The binder covers a largely helical surface of a DUF1878 domain-containing protein from an unclassified Bacillus, where methionine, leucine and isoleucine side chains lie among lysines and glutamates. The binder is a nanobody, and its residues, like the target's, are numbered sequentially along the chain shown rather than by an antibody scheme. All structures and binding effects described here come from computation, not experiment.

Target sequence: MGNLENEIETLKYHNQLLLNIIKNPKASLDFLYVEKNITLAEAKRVKQICEKLNKQYQIEKAEGYMNFQPLLGQLKRELNPKLSLKEFMEACMTQGEFISLMSALSKSQ

Starting nanobody: QVQLQESGGGLVQAGGSLRLSCAASGSVDRILFTGWYRQAPGKEREFVAGINRRGITTYADSVKGRFTISRDNDTVYLQMNSLKPEDTAVYYCAALLDDDDDDEDDLFYWGQGTQVTVSS

The predicted pose of the binder on its target:
Amino acid sequence: MGNLENEIETLKYHNQLLLNIIKNPKASLDFLYVEKNITLAEAKRVKQICEKLNKQYQIEKAEGYMNFQPLLGQLKRELNPKLSLKEFMEACMTQGEFISLMSALSKSQ
Amino acid sequence: QVQLQESGGGLVQAGGSLRLSCAASGSVDRILFTGWYRQAPGKEREFVAGINRRGITTYADSVKGRFTISRDNDTVYLQMNSLKPEDTAVYYCAALLDDDDDDEDDLFYWGQGTQVTVSS
Repeated sequence: MGNLENEIETLKYHNQLLLNIIKNPKASLDFLYVEKNITLAEAKRVKQICEKLNKQYQIEKAEGYMNFQPLLGQLKRELNPKLSLKEFMEACMTQGEFISLMSALSKSQ
Repeated sequence: QVQLQESGGGLVQAGGSLRLSCAASGSVDRILFTGWYRQAPGKEREFVAGINRRGITTYADSVKGRFTISRDNDTVYLQMNSLKPEDTAVYYCAALLDDDDDDEDDLFYWGQGTQVTVSS
């Protein structure tokens, strides 16, 4: 039985994010995570997905690829369903997380 | 649907200043993020500066301290000071919309671009 314990851990996590938001007005991703009730485990999973995609982006860029639509499709499939893709991309851009990746994916329409 | 129109580009000597404007029309209430991007010949289009719905700004390292993004109503500005020849590029305004169609369609709406040329 961990439901109440999980909720307490999430509240502790969000309290830390709220403190960071107070200190850093660019913390739009932290704000989004509080707003969408993203747990620490979910946030770590999202980060792992973006790190994987960023590595693949760098490999494909070095090989001369110009179309990153498959990576955008993969982000859409793997992103936590609590998060809107467009809100997540905005929050990453504003907070300064994965800017090169998000910029490349924005051009892949 | 959003339409973006850039203006304010031109030729300027190194050390000079320019102010770019991006006027938005259409579904402007849906804009989550407006950014300036630039593309020099033979290079990838790169992020320059952005501003979100709450007015929080973000800058690429190469322009911090020289460029300032701001918004007044539906127009986003990029004030470019201490311009260098390396800033020569076509500058594009782009908007990320919070629309109901969250599929693979348009992530960003783009303007046509405005040329900035910085002579030495």

In the starting design, CDR1 rests against the target helix bearing Lys86, Glu90 and Met93, while CDR2 reaches the target's Pro25, Lys26 and Thr94. CDR3, which contains a long acidic stretch, meets the target around Leu72, Lys86 and its C-terminal end, and several framework residues add contacts. Each trial makes one or more swaps in the nanobody and is compared with the incumbent, the best design so far, which is initially the starting design.

The first trial swaps Thr34 to Val in CDR1 and is predicted to leave binding about the same. Neither side chain makes steady contact with the target. Hydrogen bonds appear elsewhere, from the nanobody's Glu44 to the target's Tyr57 and from its Asp102 backbone to the target's Lys76, but bring no clear advantage, and the swap is dropped.

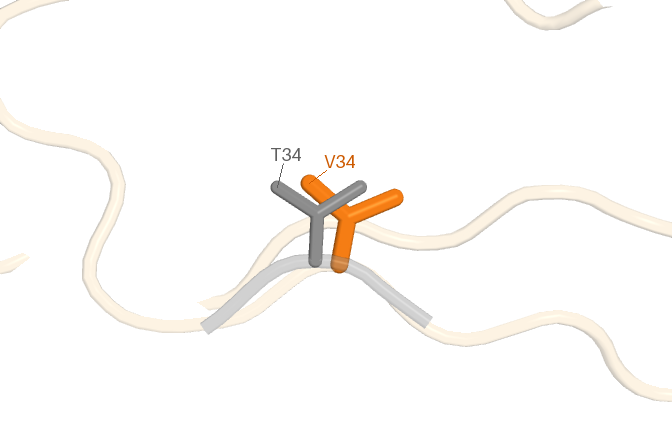
Thr34 to Val, with no target residue near enough to draw; close-ups show the old side chain in gray, the new one in orange and target residues in blue. Each close-up shows one of several predicted models, with close polar atoms joined by dashes; the text goes by what most predictions agree on, which may be fewer bonds.

Leu96 to Asp, in CDR3, is predicted to impair binding severely. The leucine packs against the target's Lys86 and Glu90, whereas the variant cannot be placed on the target with confidence. A likely reason is that aspartate gives up nonpolar packing and brings a negative charge close to Glu90. Leucine stays.

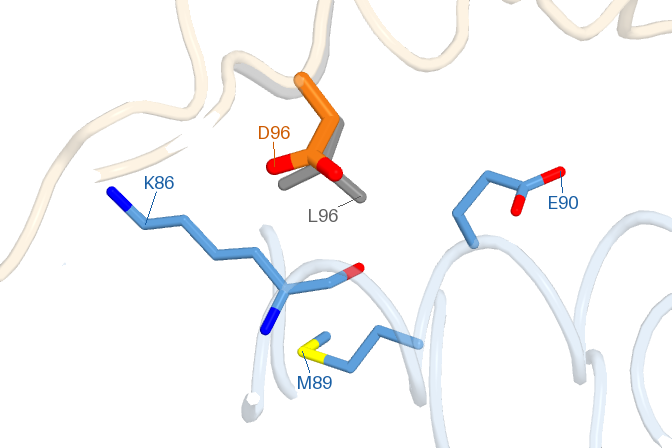
Leu96 to Asp, laid onto the earlier design's pose, with target Lys86, Met89 and Glu90.

Further along CDR3, Asp105 to Asn is computed to be neutral. The aspartate only grazes the target's Gln109, and the asparagine finds no lasting partner. This charge seems to contribute little, and the incumbent stands.

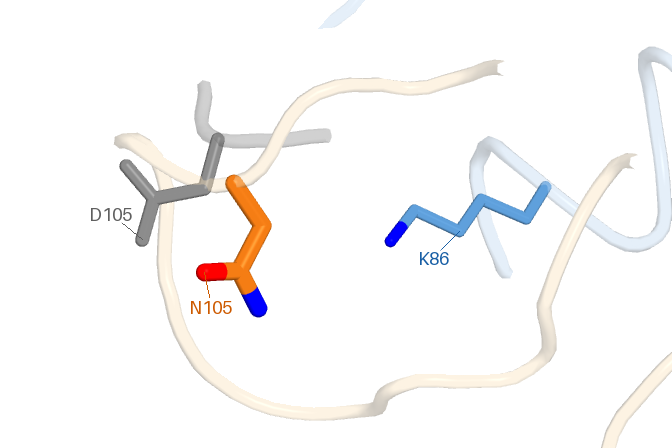
Asp105 to Asn, with target Lys86.

Swapping Leu107 to Arg, also in CDR3, is computed to be strongly unfavorable. The leucine lies against the target's Leu72, Lys86, Met89 and Gln109, and its backbone hydrogen-bonds to Gln109. With arginine, no reliable pose emerges. A long, positive side chain is probably ill suited to a partly hydrophobic site bordered by lysine, and the swap is rejected.

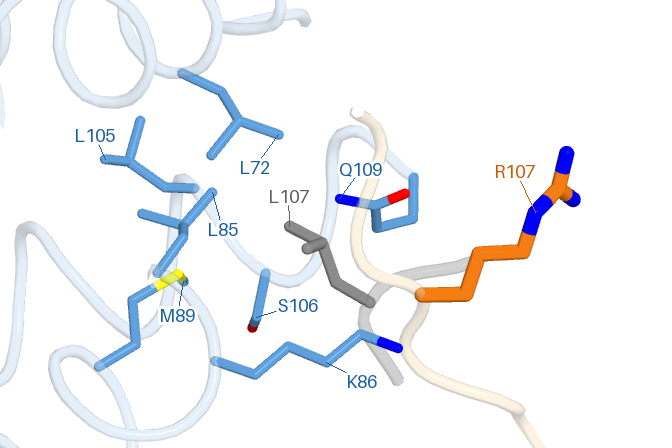
Leu107 to Arg, with target Leu72, Leu85, Lys86, Met89, Leu105, Ser106 and Gln109.

The trial of Glu104 to Gly in CDR3 yields little predicted change in binding. Glutamate brushes the target's Gln69 and Lys76, and glycine still brushes Lys76, so there is little to lose here. Elsewhere the nanobody's Tyr37 and Glu44 gain contacts with the target's Ser103 and Tyr57, respectively, while its Asn52 stops packing against the target's Glu90. Glutamate is retained.

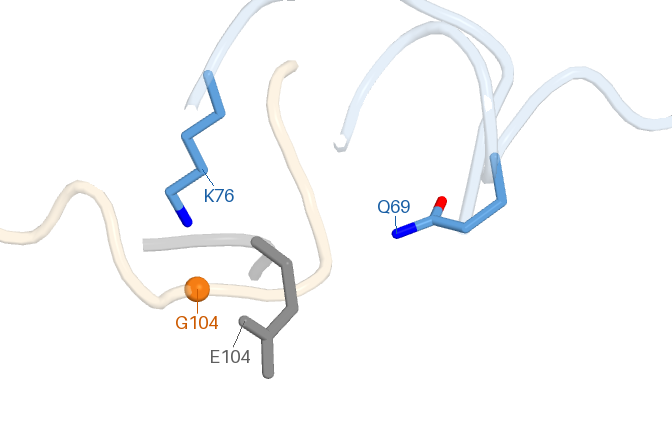
Glu104 to Gly, with target Gln69 and Lys76.

Ile56 to Glu in CDR2, combined with Phe108 to Ser in CDR3, is predicted to impair binding greatly. In the incumbent, the isoleucine sits against the target's Pro25, Lys26 and Thr94, and the phenylalanine against its Ser106. The variant's placement is uncertain. Both swaps replace a hydrophobic side chain with a polar one, so lost packing is plausible at either site, though the trial cannot separate them. Neither is kept.

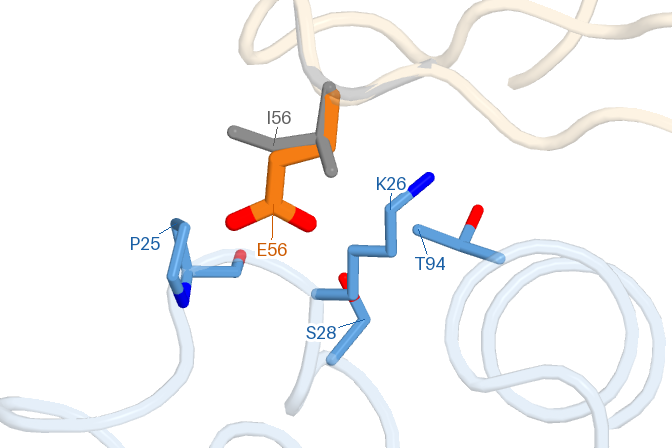
Ile56 to Glu, laid onto the earlier design's pose, with target Pro25, Lys26, Ser28 and Thr94.

Lengthening Asp102 to Glu in CDR3 is computed to be neither favorable nor unfavorable. The aspartate makes only glancing contact with the target's Lys76 and Lys86, and the glutamate settles on neither. Opposite charges nearby do not guarantee a salt bridge, and the incumbent is unchanged.

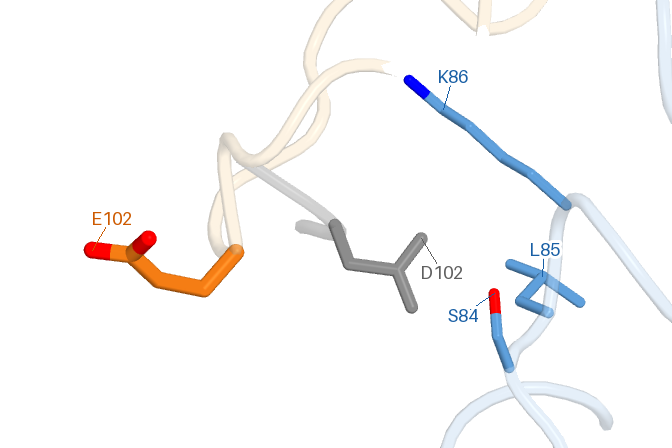
Asp102 to Glu, with target Ser84, Leu85 and Lys86.

Together, Gly55 to Asn in CDR2 and Leu97 to Pro in CDR3 are predicted to improve binding. Their own contacts do not explain this: position 55 has no steady partner before or after, and position 97 only skims the target's Lys86. Elsewhere, the nanobody's Asp102 backbone gains a hydrogen bond to the target's Lys76, and its Leu107 gains packing against the target's Leu85. Both swaps restrict backbone freedom and may influence loop shape, but neither can be credited alone. The variant becomes the incumbent.

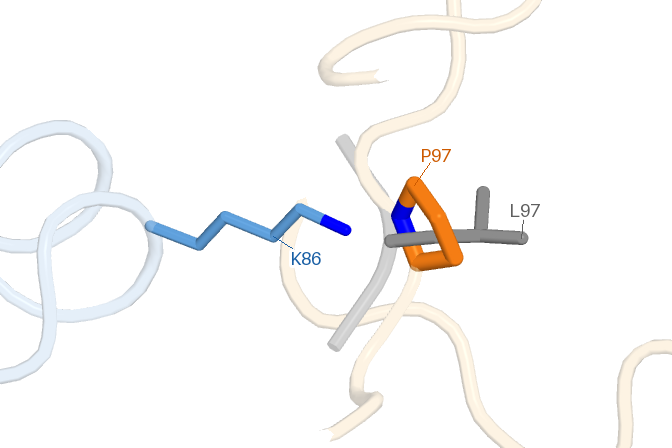
Leu97 to Pro, with target Lys86.

The next trial combines Thr58 to Asn in CDR2 with Pro97 to Leu and Glu104 to Ala in CDR3, and predicted binding holds roughly level. Threonine hydrogen-bonds to the backbone of the target's Thr94; asparagine bonds to that of Met93 instead and packs against Thr94. Position 97 remains marginal. Glu104, which in this incumbent packs against the target's Leu72 and Lys76 and forms a salt bridge with the lysine, gives way to an alanine touching only Leu72. The nanobody's Glu44 and Arg45 also lose their bonds to the target's Lys107. These interactions appear dispensable or compensated, and none of the swaps is adopted.

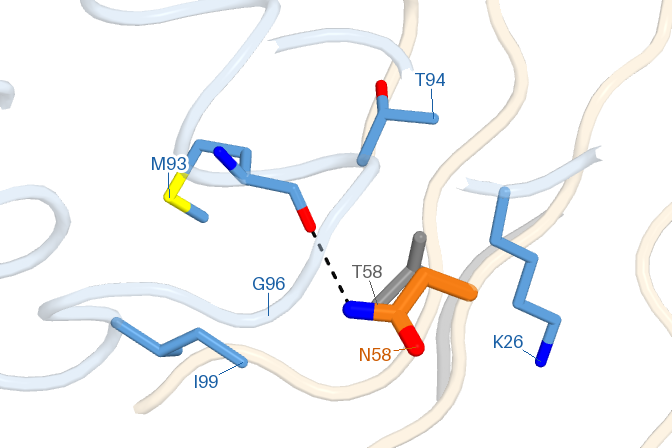
Thr58 to Asn, with target Lys26, Met93, Thr94, Gly96 and Ile99.

For Arg54 to His in CDR2, the computed effect on binding is negligible. Although the arginine hydrogen-bonds to the target's Ser28 in the starting design, it has no steady contact in the incumbent, and neither does histidine. The incumbent keeps its arginine.

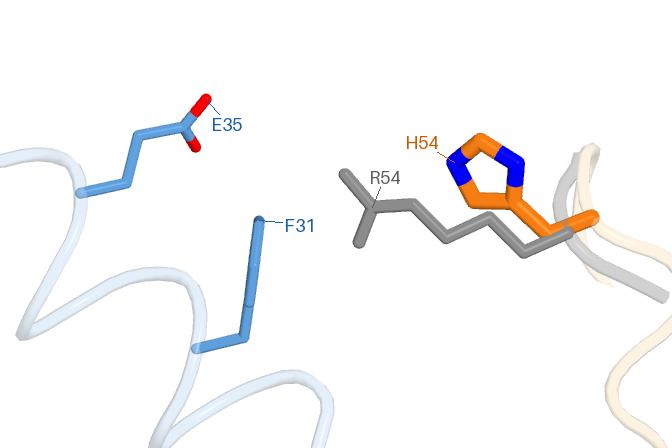
Arg54 to His, with target Phe31 and Glu35.

Leu32 to Arg and Phe33 to Leu in CDR1, along with Asp99 to Leu in CDR3, are computed to be highly unfavorable. All three original residues engage one target helix: Leu32 packs against its Lys86 and Glu87, Phe33 covers its Glu90 and Met93, and Asp99 forms a salt bridge with Lys86. The variant has no dependable pose. Placing a positive charge near Lys86, shrinking the aromatic side chain and removing the salt bridge could each contribute, and the set is discarded.

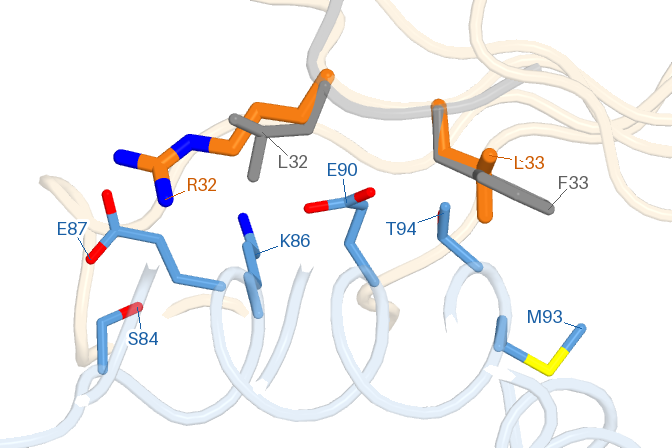
Phe33 to Leu and Leu32 to Arg, laid onto the earlier design's pose, with target Ser84, Lys86, Glu87, Glu90, Met93 and Thr94.

Replacing Asp103 with Tyr in CDR3 is predicted to make little difference to binding. The aspartate is at the edge of contact with the target's Lys76, and the tyrosine ring finds nothing to rest on consistently. The added bulk is not carried forward.

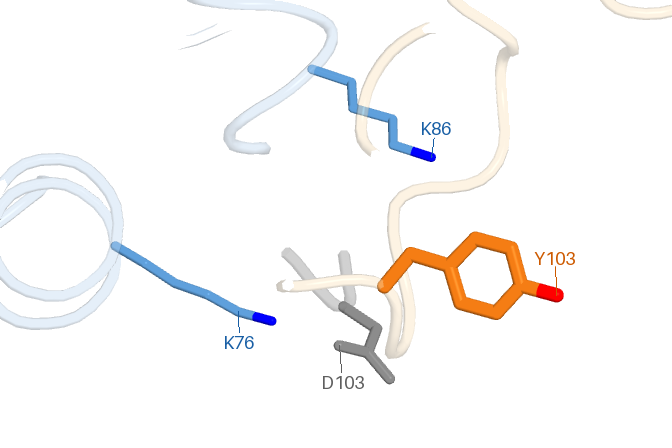
Asp103 to Tyr, with target Lys76 and Lys86.

Its neighbor's swap, Asp102 to Val, is computed to be about neutral. In this incumbent, the aspartate packs against the target's Lys76 and Leu85, hydrogen-bonds to the Leu85 backbone, and uses its own backbone to bond to Lys76. Valine keeps only that last interaction, and the nanobody's Leu107 also loses contact with Leu85. As with the earlier glutamate, the result suggests that the exact side chain matters little. Aspartate remains.

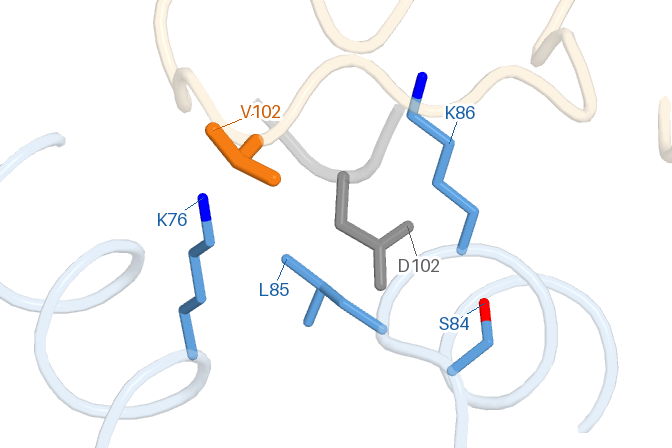
Asp102 to Val, with target Lys76, Ser84, Leu85 and Lys86.

Phe108 to Trp in CDR3 is predicted to improve binding. Phenylalanine packs against the target's Ser106; tryptophan keeps that contact, extends to the target's Gln109 and bonds to it through the backbone. The larger ring probably covers more of the target's C-terminal end, enough to outweigh the lost contact between the nanobody's Leu107 and the target's Met89. Trp108 joins Asn55 and Pro97 in the new incumbent.

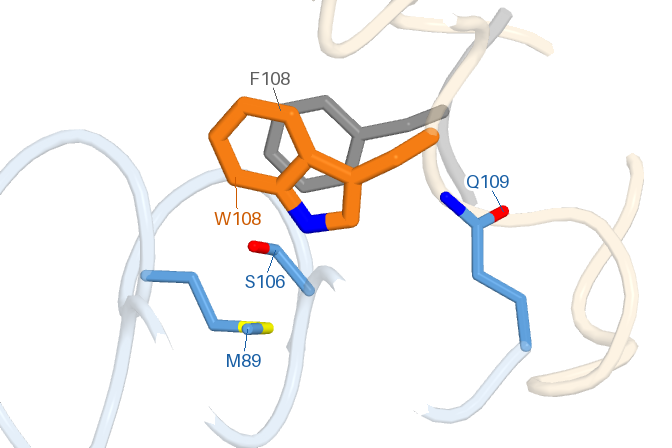
Phe108 to Trp, with target Met89, Ser106 and Gln109.

Pairing Glu104 to Asp with Trp108 to Phe is computed to be unfavorable. The shorter acid loses the packing against the target's Leu72 and Lys76 and the salt bridge to the latter, while phenylalanine retains the target's Ser106 but gives up Gln109. The nanobody's Leu107 regains the target's Met89, but its Asp101 and Asp102 lose backbone bonds to the target's Lys86 and Lys76, respectively. Undoing the favorable tryptophan swap could account for the decline, leaving the role of Asp104 unclear. The incumbent holds.

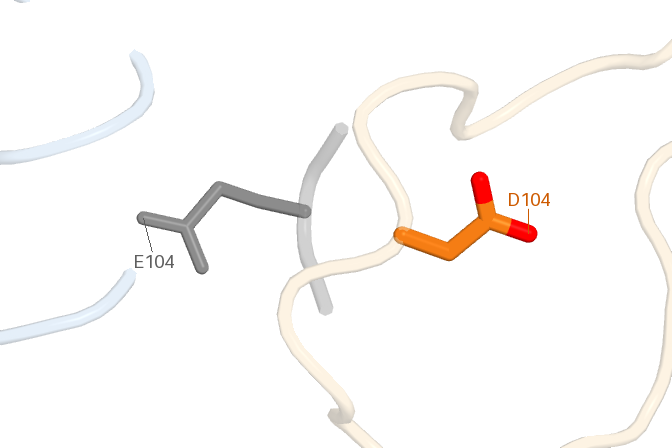
Glu104 to Asp, with the old binder laid onto the new pose and no target residue near enough to draw.

A trial of Glu104 to Ile, Asp105 to Thr and Trp108 to Leu is predicted to impair binding sharply. Isoleucine still packs against the target's Leu72 and Lys76 and adds a backbone bond to its Gln69, but cannot form the salt bridge. Threonine loses the hydrogen bond that Asp105 now makes to Gln69, and leucine reaches only the target's Ser106. Other contacts shift both ways: the nanobody's Leu107 gains packing, for example, while its Thr58 loses the bond to the target's Thr94. Losing the large ring probably contributes, though the other swaps may too. All are rejected.

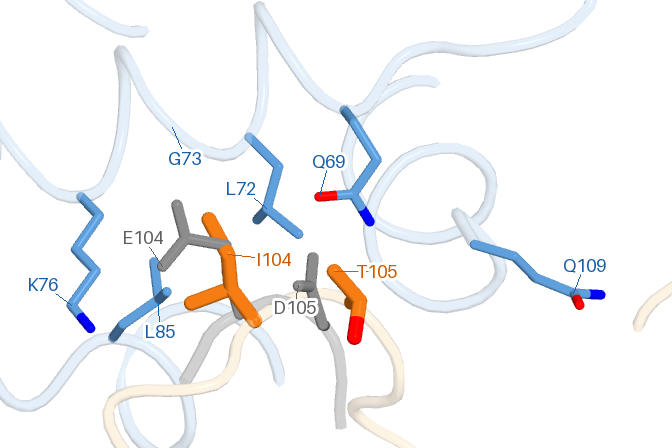
Glu104 to Ile and Asp105 to Thr, with target Gln69, Leu72, Gly73, Lys76, Leu85 and Gln109.

Thr58 to Leu, Asp102 to Trp and Glu104 to Leu are jointly computed to be very unfavorable. The incumbent's Thr58 hydrogen-bonds to the target's Thr94 backbone, while the Asp102 backbone and Glu104 side chain both engage the target's Lys76. No trustworthy pose is found for the variant. Unlike the asparagine tried at position 58, leucine has no side-chain hydrogen-bond donor, and the acidic loop may also resist so much hydrophobic bulk. The cause is unresolved, and the swaps are dropped.

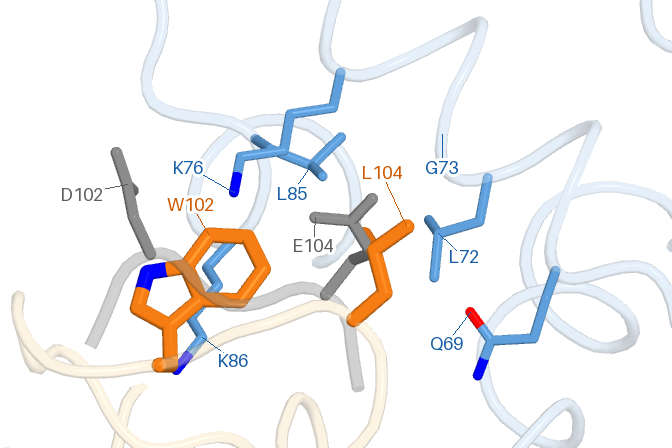
Glu104 to Leu and Asp102 to Trp, with target Gln69, Leu72, Gly73, Lys76, Leu85 and Lys86.

Combining Ile56 to Phe, Pro97 to Leu and Glu104 to Asp is predicted to improve binding. Isoleucine here packs against the target's Lys26 and Thr94, and phenylalanine adds Pro25, a good partner for an aromatic ring. Position 97 still only skims the target's Lys86, while Asp104 leaves the target's Leu72 and Lys76 and grazes its Lys107. The nanobody's Tyr37, Thr58 and Leu96 gain contacts with the target's Ser103, Met93 backbone and Met89, respectively, as its Leu32, Arg45 and Asn52 lose some packing. Phe56 is a plausible source of the gain, but is not tested alone. All three swaps are kept.

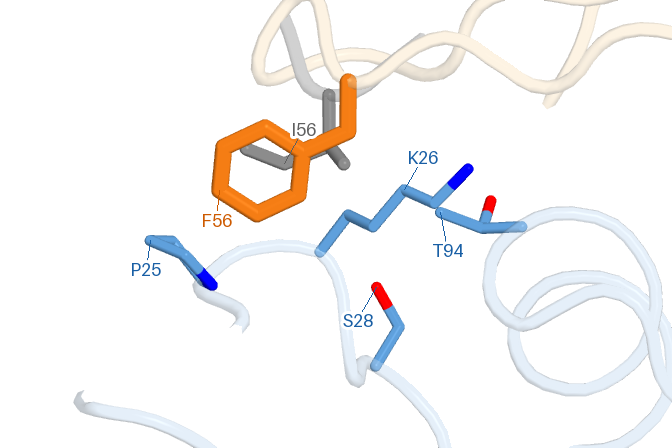
Ile56 to Phe, with target Pro25, Lys26, Ser28 and Thr94.

This variant is the best design overall and is predicted to bind far better than the starting nanobody, with a confidently modelled interface. Its net swaps are Gly55 to Asn, Ile56 to Phe, Glu104 to Asp and Phe108 to Trp, since position 97 has returned to leucine.

Final nanobody: QVQLQESGGGLVQAGGSLRLSCAASGSVDRILFTGWYRQAPGKEREFVAGINRRNFTTYADSVKGRFTISRDNDTVYLQMNSLKPEDTAVYYCAALLDDDDDDDDDLWYWGQGTQVTVSS

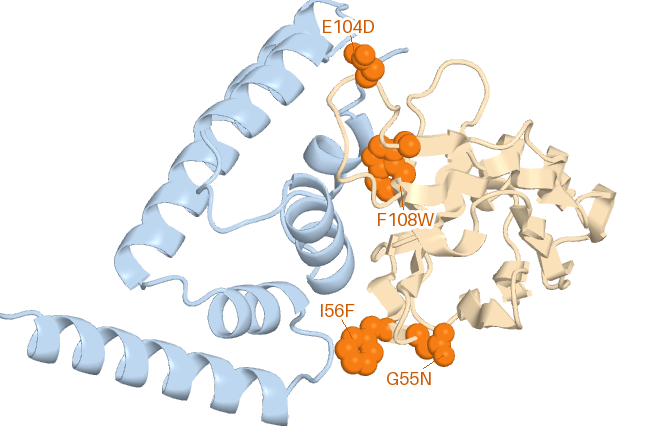
The final complex, with the target in pale blue, the binder in pale orange and side chains that differ from the start as orange spheres.

Against this target, the predictions favor hydrophobic contacts supported by hydrogen bonds. The clearest preferences are in CDR3: leucine at 96 against the target's Met89 and Glu90, leucine at 107 against its Leu72, Lys86 and Met89, and tryptophan at 108, which in the final model lies against the target's Met93 and Ser103 and hydrogen-bonds to its Met102 backbone. Combined swaps give weaker support to a hydrophobic, perhaps aromatic, residue at 56, a hydrogen-bond donor at 58, and retention of the nanobody's Leu32, Phe33 and Asp99. Its framework residues Tyr37, Glu44 and Phe47 also contact the target, but their preferences are untested.

The predictions tolerate the single swaps tried at nanobody positions 34, 54 and 102 to 105, and the Glu104 salt bridge proves unnecessary in the final model. They argue against putting charge in place of the leucines at 96 and 107, against shrinking the ring at 108 and, less certainly, against an acid at 56 or several hydrophobic swaps at once among the polar contacts.